# Substitutions in a nanobody directed at a Trueperella DUF3263 protein

The target was a DUF3263 domain-containing protein from Trueperella, possibly a single domain of it: MTELERTILRIERGWWHLGATRDQAIRGELGMSPSKYYMLLSRMLDSERVWRADPVLVDRLRRLREGRLAERRSGEE

The starting binder was a nanobody (VHH): QVKLQESGGGLVQPGGSLRLSCASSVPLSSLTTTGWYRQAPGKQRELVAGIIGPSATGYADSVKGRFTISRDDAKNTVFLQMNSLTTEDTAVYYCNAQERVRGSLKFYWGQGTQVTVSS

A model of the two together, with the target as the first chain:
């Protein structure tokens, strides 16, 4: 797994400790637009290689993607 | 399409054990992730345990050391052994399977089996 991929997972694991919103945490940690971030995250979630690195987190995120249309603002469980 | 049939749920005392089974209508080798989720009243459905291939397992922190996921490819069945159960483990447990179809993951769910841990 790349350092970028590790950082993206770290943000998803606990972004609420990094900023008031997920978008703020993304900009602060990566200097990346949220649009680009969510595109990368979606591709990462389809990867068995990435799942092996953090299965519980990746499966949670896959489920949220499946059932949520507004996941950009809501990492809600 | 993948069909999943769960069994093994029930009522058990704290400290007791249960073993859940999930029979798959397809070979487990044709799936990516298989595993178990649970949903307690008033809570979101959460992953309990997952497995890819024979050895890549993952567990929620709250069940590590007490629950074991395994699979028997000859029987197309995934198991969850649950030991040292507490009332906090009370939930509906769902079998889940994920299949890669033309570059996308497709999710399949069982009907759920109730596990109740009560003195």
């Amino acid at each position: 797994m790349t350092e970028l991929e590790r950082t993206i997972l770290r943000i998803e694991r606990g972004w609420w400790h990094l900023g008031a919103t997920r978008d703020q945490a993304i900009r602060g940690e990566l200097g990346m637009s949220p649009s680009k971030y969510y595109m990368l995250l979606s591709r990462m979630l389809d990867s068995e290689r990435v799942w092996r690195a953090d299965p519980v987190l990746v499966d949670r995120l896959r489920r949220l993607r499946e059932g949520r249309l507004a996941e950009r603002r809501s990492g809600e469980e | 399409q993948v069909k999943l049939q769960e069994s093994g749920g029930g009522l058990v005392q704290p400290g007791g054990s249960l073993r859940l089974s999930c029979a798959s209508s397809v070979p487990l080798s044709s799936l990516t992730t298989t595993g178990w989720y649970r949903q307690a009243p008033g809570k979101q459905r959460e992953l309990v345990a997952g497995i890819i291939g024979p050895s890549a397992t993952g567990y929620a922190d709250s069940v590590k050391g007490r629950f074991t996921i395994s699979r028997d490819d000859a029987k197309n069945t995934v198991f969850l052994q649950m030991n040292s159960l507490t009332t906090e483990d009370t939930a509906v447990y769902y079998c889940n399977a994920q299949e890669r179809v033309r570059g996308s993951l497709k999710f399949y769910w069982g009907q759920g089996t109730q596990v109740t841990v009560s003195s």

The site was a largely helical stretch of the target from Leu45 to Arg73, mixing charged and hydrophobic side chains. Residues are numbered sequentially along each chain, not by an antibody scheme. All structures and binding outcomes here came from computation, and none was measured.

Each mutant was made from, and compared with, the best design so far, called the template. The first template was the starting nanobody, which the model could not place reliably on the target.

## 1. L105N and F107L

When L105N and F107L were put into the binder's CDR3, predicted affinity fell. Neither mutant nor template had a dependable binding geometry, so contacts could not explain the difference. The template was kept.

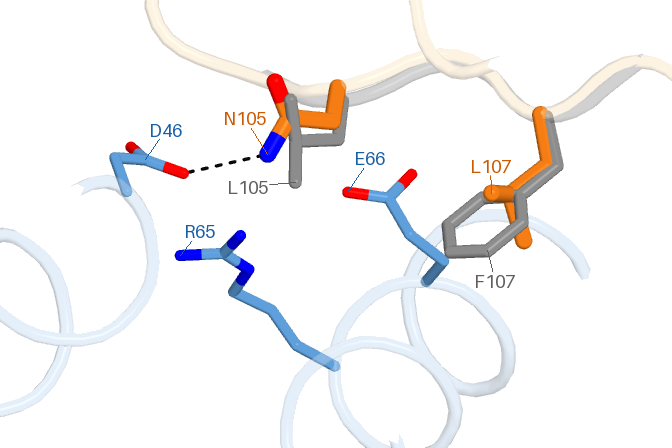
L105N and F107L near target Asp46, Arg65 and Glu66, with the old binder laid onto the new pose; old side chains are gray, new ones orange and target residues blue. Here and below, any dashes link polar atoms that lie close in one sampled model; the discussion ignores those that don't recur across predictions.

## 2. L105Q

The binder was changed by L105Q alone, and predicted binding was enhanced. A defined complex emerged, in which Gln105 of CDR3 hydrogen-bonded to target Asp46 and Arg65 and lay against target Arg62. Glutamine's amide can both donate and accept hydrogen bonds, which suits such mixed charges, although those bonds need not have caused the gain. This mutant became the template.

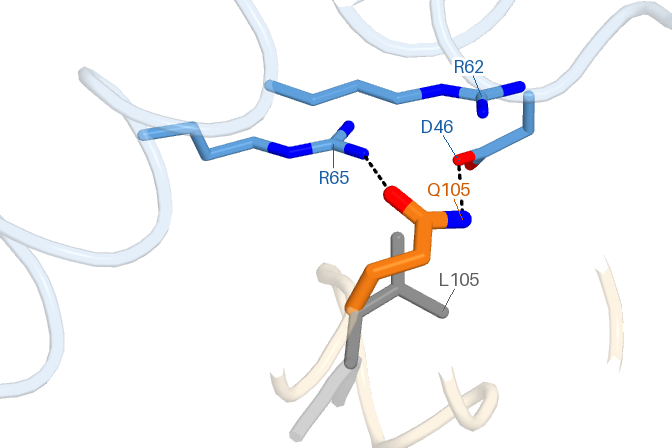
L105Q with target Asp46, Arg62 and Arg65, the old binder laid onto the new pose.

## 3. G58K

With G58K in CDR2, the model expected binding to be severely compromised. Gly58 had grazed target Trp51 and Pro55, and with lysine there the binder could no longer be placed reliably. A long, charged side chain probably fitted poorly so near these rings. The substitution was discarded.

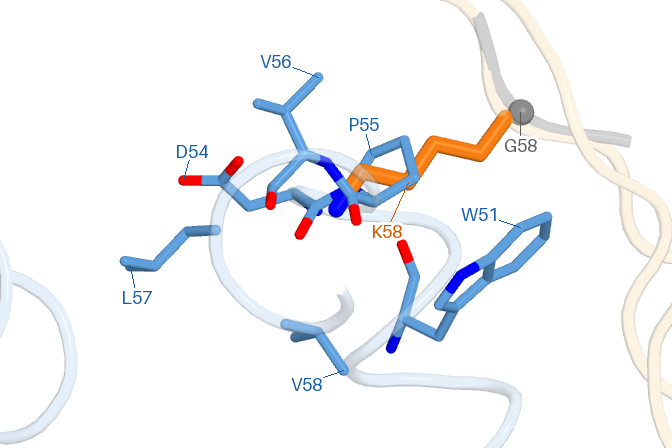
G58K laid onto the earlier pose, near target Trp51, Pro55 and Val56.

## 4. I52F and S104G

Calculations indicated that I52F and S104G together favored complex formation. In CDR2, Ile52 had rested against target Glu48 and Trp51; the broader Phe52 also reached target Ser47 and Arg62. In CDR3, Gly104 kept serine's slight contact with target Arg65 and Leu69 but lost that with Glu66. Wider packing by the ring was a plausible cause, though the two effects were not separated. Both substitutions entered the template.

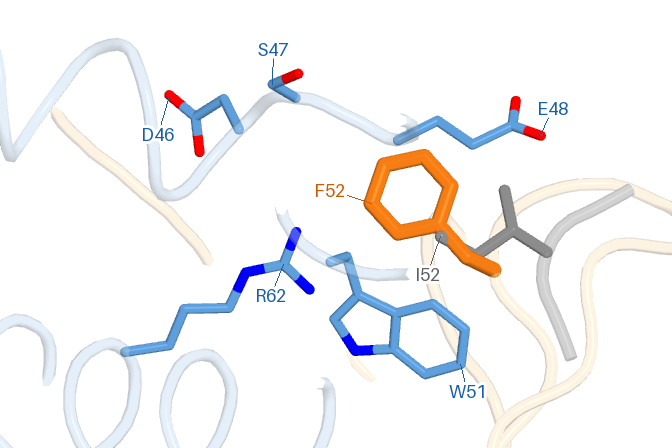
I52F among target Ser47, Glu48, Trp51 and Arg62.

## 5. Q98N and F107Q

Here Q98N and F107Q, both in CDR3, were examined, and predicted binding was greatly diminished. Gln98 had hydrogen-bonded to target Asp59 and Arg62, while Phe107 had lain against target Arg62, Arg63 and Glu66. The mutant had no dependable pose. A shorter amide or the loss of the aromatic face could have been responsible, and neither change was kept.

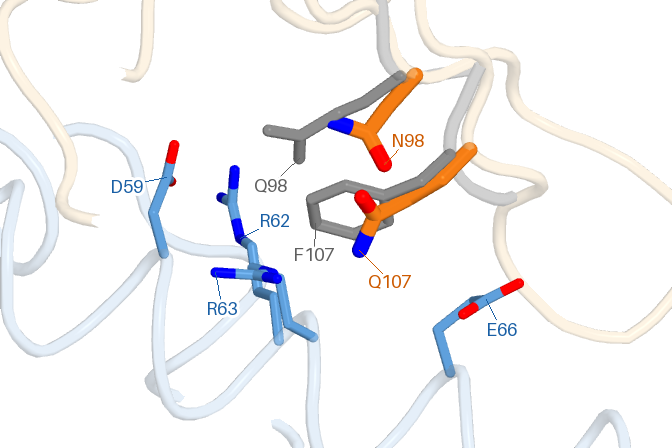
F107Q and Q98N laid onto the earlier pose, with target Asp59, Arg62, Arg63 and Glu66.

## 6. G50F and G103D

When G50F and G103D were introduced, predicted affinity dropped sharply. Gly50 of CDR2 had brushed target Trp51, and Gly103 of CDR3 had brushed target Arg65 and Leu69. No convincing complex remained. Replacing glycine adds bulk and restricts the backbone, which might have mattered at either position. The template stood.

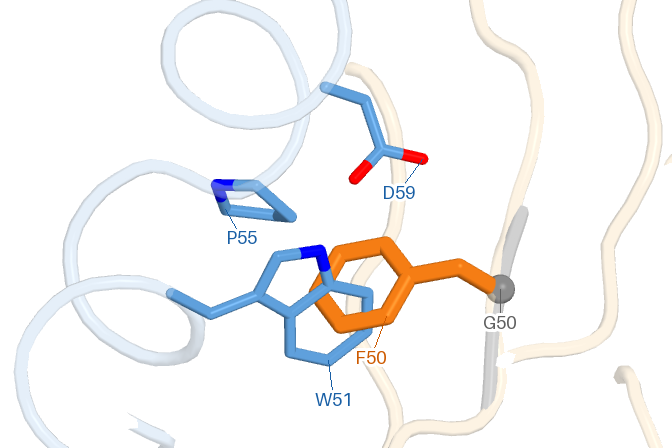
G50F laid onto the earlier pose, near target Trp51, Pro55 and Asp59.

## 7. F52Y and Q105T

The binder received F52Y and Q105T, and severe impairment of binding was predicted. Tyrosine added a hydroxyl to the ring lying against target Ser47, Glu48, Trp51 and Arg62. Threonine shortened the side chain that had reached target Asp46, Arg62 and Arg65. The pose became uncertain, and neither substitution could be blamed individually. Both were dropped.

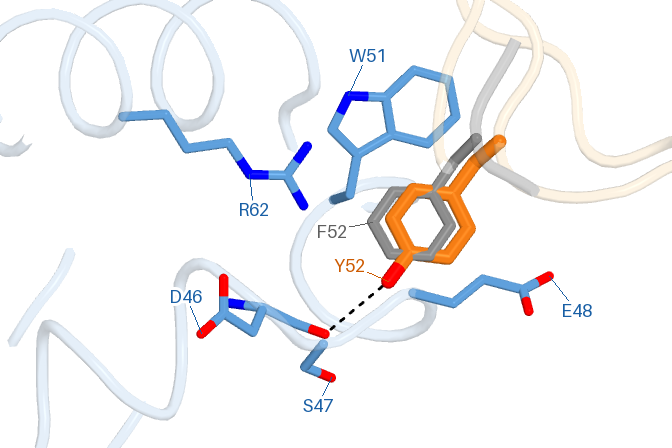
F52Y with target Ser47, Glu48, Trp51 and Arg62.

## 8. F52V

With F52V, binding was expected to be compromised. Val52 of the binder still met target Glu48 and Trp51 but lost phenylalanine's contacts with Ser47 and Arg62. A small hydrophobic side chain apparently covered too little of this patch, and Phe52 stayed.

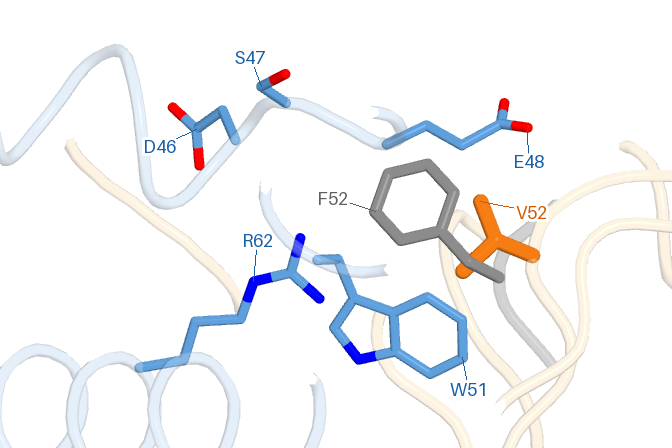
F52V with target Ser47, Glu48, Trp51 and Arg62.

## 9. G58T

Calculations indicated that G58T disfavored complex formation. Thr58 pressed more fully against target Trp51 and Pro55 than glycine had, and binder Thr33 gained contact with Trp51. However, the binder's framework lost the packing of Tyr37 against target Arg63, the backbone hydrogen bond from Arg45 to that same arginine, and the packing of Leu47 against target Asp59. The added bulk seemed to shift the binder, trading distant contacts for local ones. Glycine was retained.

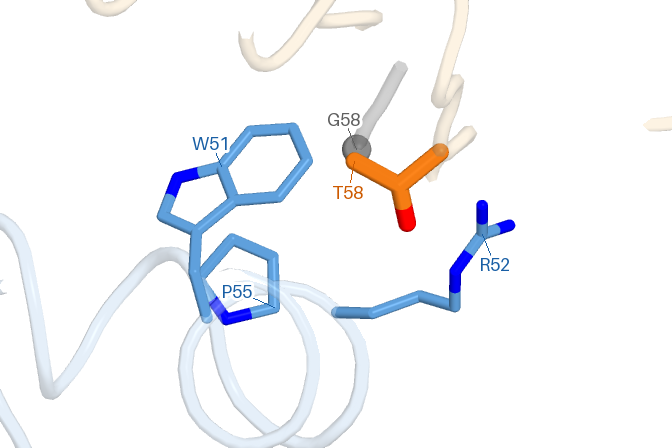
G58T beside target Trp51 and Pro55.

## 10. Q105L

Here the reversion Q105L was examined, and predicted binding was essentially unaffected. Leu105 still lay against target Arg62 but could not hydrogen-bond to Asp46 or Arg65. Binder Tyr37 and Phe52 gained packing with target Asp59 and Asp46, respectively, while binder Gln98 lost its bond to Asp59. The bonds made by Gln105 thus appeared dispensable in this template, perhaps because other contacts compensated. With nothing gained, glutamine stayed.

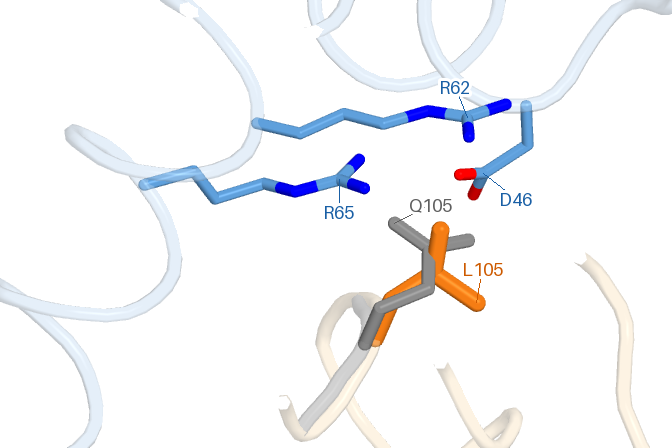
Q105L with target Asp46, Arg62 and Arg65.

## 11. F52R

When F52R was put into the binder, predicted affinity fell steeply, and no reliable pose remained. Although target Glu48 offered an opposite charge, a flexible, charged arginine was probably a poor replacement for a ring lying against target Trp51 and Arg62. The template was unchanged.

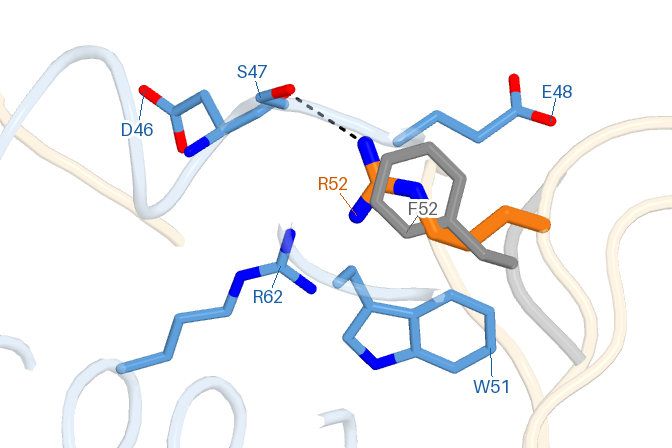
F52R near target Asp46, Glu48, Trp51 and Arg62.

## 12. T33I

The binder's CDR1 was changed by T33I, and a large enhancement of binding was predicted. Thr33 had hydrogen-bonded to target Arg62, whereas Ile33 nestled against both Trp51 and Arg62. Nearby, binder Phe52 exchanged contact with target Arg62 for Asp46, and binder Gln105 exchanged its bond to Asp46 for one to the Arg62 backbone. Covering the tryptophan ring and the arginine's hydrocarbon stem was probably worth more than the lost polar bond. This mutant became the template.

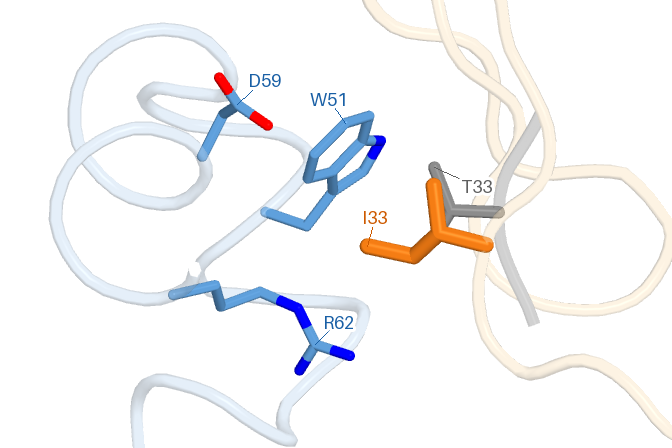
T33I with target Trp51, Asp59 and Arg62.

## 13. A56E and Q98K

With A56E and Q98K, binding was expected to be badly compromised. Ala56 of CDR2 had sat against target Glu48 and Arg52, with a backbone hydrogen bond to Trp51, and Gln98 had bonded to target Arg62. The mutant lacked a credible pose. Repulsion was possible at either site, between Glu56 and target Glu48 or between Lys98 and target Arg62. Neither substitution was carried forward.

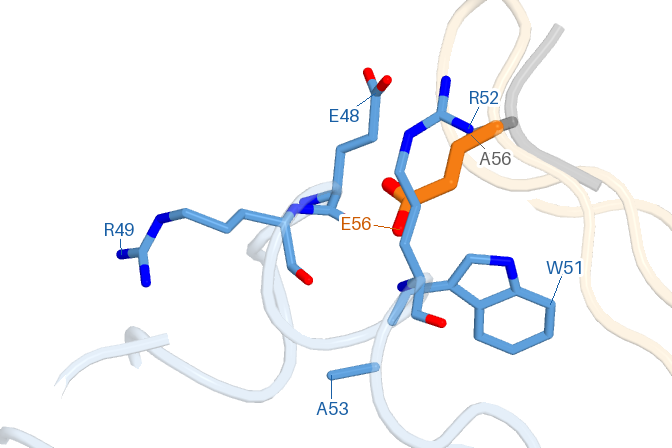
A56E laid onto the earlier pose, near target Glu48, Trp51 and Arg52.

## 14. R100W

Calculations indicated that R100W, in CDR3, disfavored complex formation. Arg100 had formed a salt bridge with target Asp46, which tryptophan only skimmed. The ring apparently offered too little packing to repay the lost charge pair, so arginine was kept.

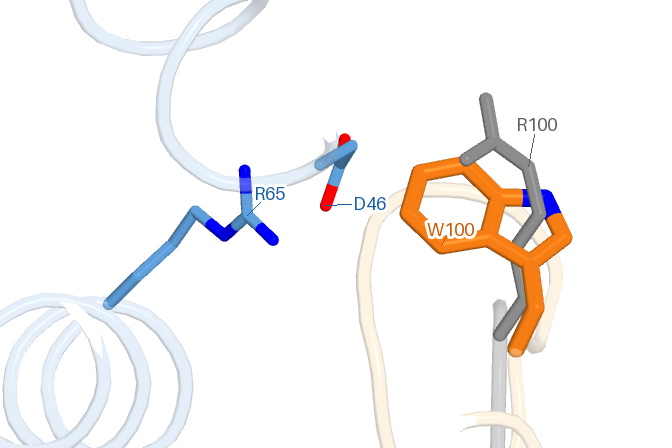
R100W near target Asp46 and Arg65.

## 15. G58I and Q105N

Here G58I and Q105N were examined, and predicted binding was greatly diminished. Isoleucine added bulk where Gly58 had grazed target Trp51 and Pro55. Asparagine shortened the reach of Gln105, which had bonded to target Arg65 and the Arg62 backbone. The model found no trustworthy pose. Crowding at position 58 would agree with the earlier mutants, but was not isolated here. The template stood.

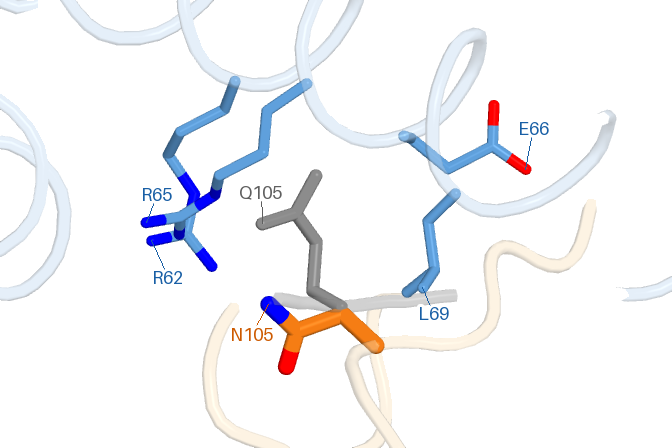
Q105N laid onto the earlier pose, near target Arg62, Arg65 and Glu66.

## 16. F52V

When F52V was put into the template that now carried Ile33, predicted affinity fell sharply. Phe52 had spanned target Asp46, Ser47, Glu48 and Trp51, and with valine the pose was no longer dependable. Better packing at binder position 33 evidently did not make the ring expendable, and it was retained.

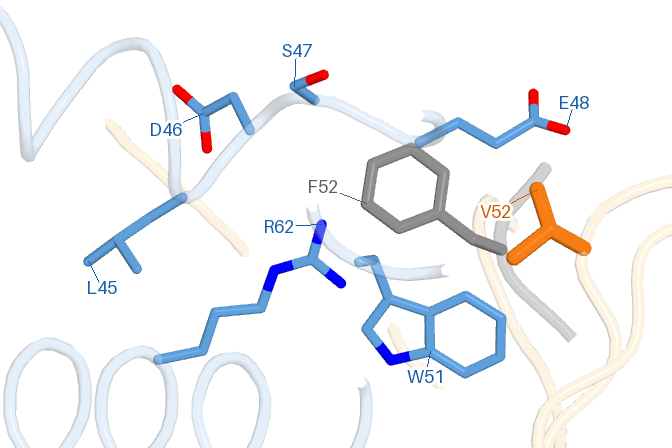
F52V with target Asp46, Ser47, Glu48 and Trp51.

## 17. F52Q

The binder was changed by F52Q, and severe impairment of binding was predicted. The complex again became uncertain. Despite polar neighbors such as target Asp46 and Ser47, a flexible amide seemed unable to replace the broad nonpolar face against target Trp51. The substitution was discarded.

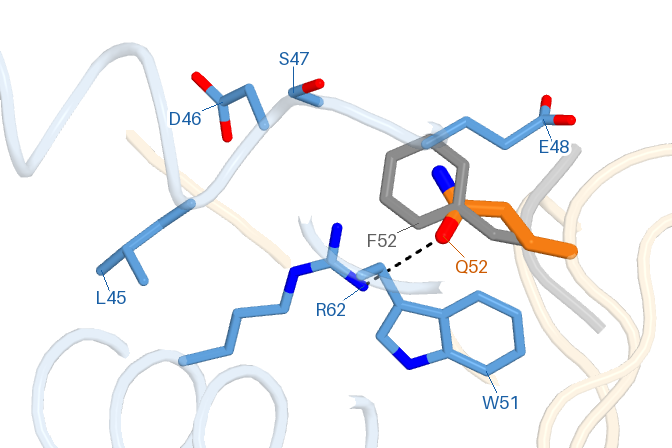
F52Q with target Asp46, Ser47, Glu48 and Trp51.

## 18. S55D and T57E

With S55D and T57E in CDR2, binding was expected to improve. Ser55 had only brushed target Arg52, whereas Asp55 formed a salt bridge with it, albeit close to the like charge of target Glu48. Glu57, like threonine before it, grazed target Trp51. Elsewhere, binder Lys106 came near the like-charged target Arg73, and binder Leu47 lost contact with target Val56. The salt bridge may have outweighed these costs, though neither substitution was tested alone. Both entered the template.

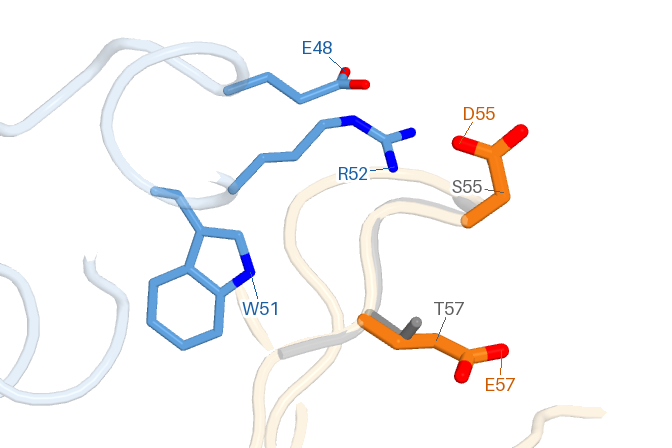
S55D and T57E with target Glu48, Trp51 and Arg52.

## 19. F52L

Calculations indicated that F52L strongly disfavored complex formation. Leu52 kept contact with target Glu48 and Trp51 but no longer reached Asp46 or Ser47. Binder Leu47 gained packing against target Pro55 and Val56, binder Gln98 bonded to target Asp59, and binder Lys106 moved away from target Arg73, yet these changes did not compensate. Hydrophobicity without the ring's breadth seemed insufficient, and Phe52 stayed.

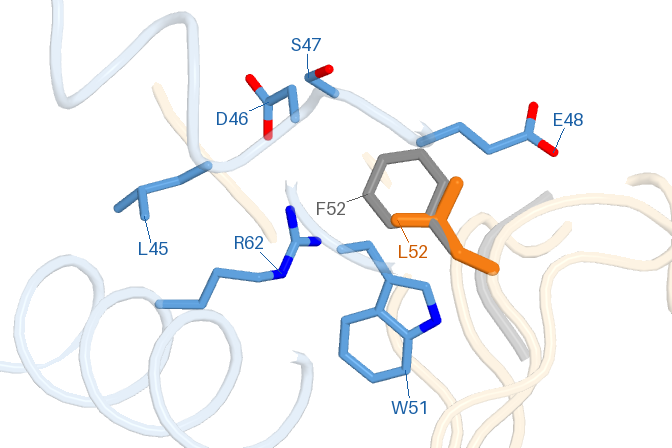
F52L with target Asp46, Ser47, Glu48 and Trp51.

## The resulting design

The best design was mutant 18, which carried T33I, I52F, S55D, T57E, S104G and L105Q: QVKLQESGGGLVQPGGSLRLSCASSVPLSSLTITGWYRQAPGKQRELVAGIFGPDAEGYADSVKGRFTISRDDAKNTVFLQMNSLTTEDTAVYYCNAQERVRGGQKFYWGQGTQVTVSS

It was predicted to bind far better than the starting nanobody, and its interface was modelled with confidence.

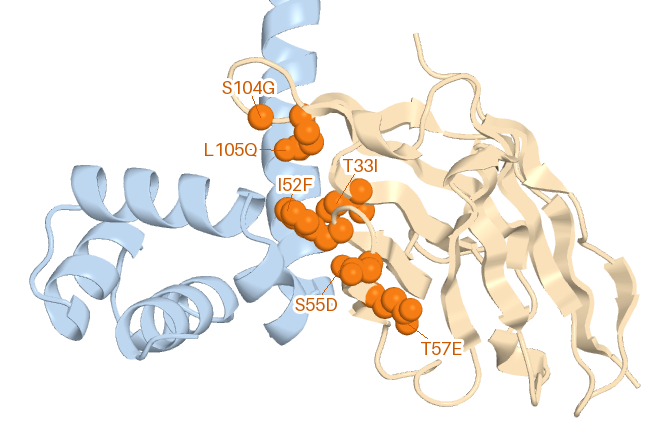
The final complex, with the target pale blue, the binder pale orange and the side chains that differ from the start as orange spheres.

## What the predictions favored

The predictions favored nonpolar cover around target Trp51 and Arg62. Isoleucine at binder position 33 met both and gave the only large gain in a single step. Phenylalanine at binder position 52 stretched from target Asp46 to Trp51, and valine, leucine, glutamine and arginine all fared worse there.

Around this core, the favored design paired binder Asp55 with target Arg52, and arginine was preferred to tryptophan at binder position 100, facing target Asp46. Binder Gln98, Gln105 and Phe107 gathered around target Arg62, although leucine served about equally at 105 in one template. Binder Ala56 made a backbone hydrogen bond to target Trp51, and framework residues Tyr37, Arg45 and Leu47 engaged target Asp59 and Arg63. The individual importance of Ala56, Gln98, Phe107 and these framework residues was not established.

The predictions argued against losing the ring at binder position 52 and against enlarging binder Gly58. More tentatively, because the evidence came from double mutants, they discouraged replacing Gly50 or Gly103, shortening the side chain at 98 or 105, and placing Glu56 or Lys98 beside target residues of the same charge.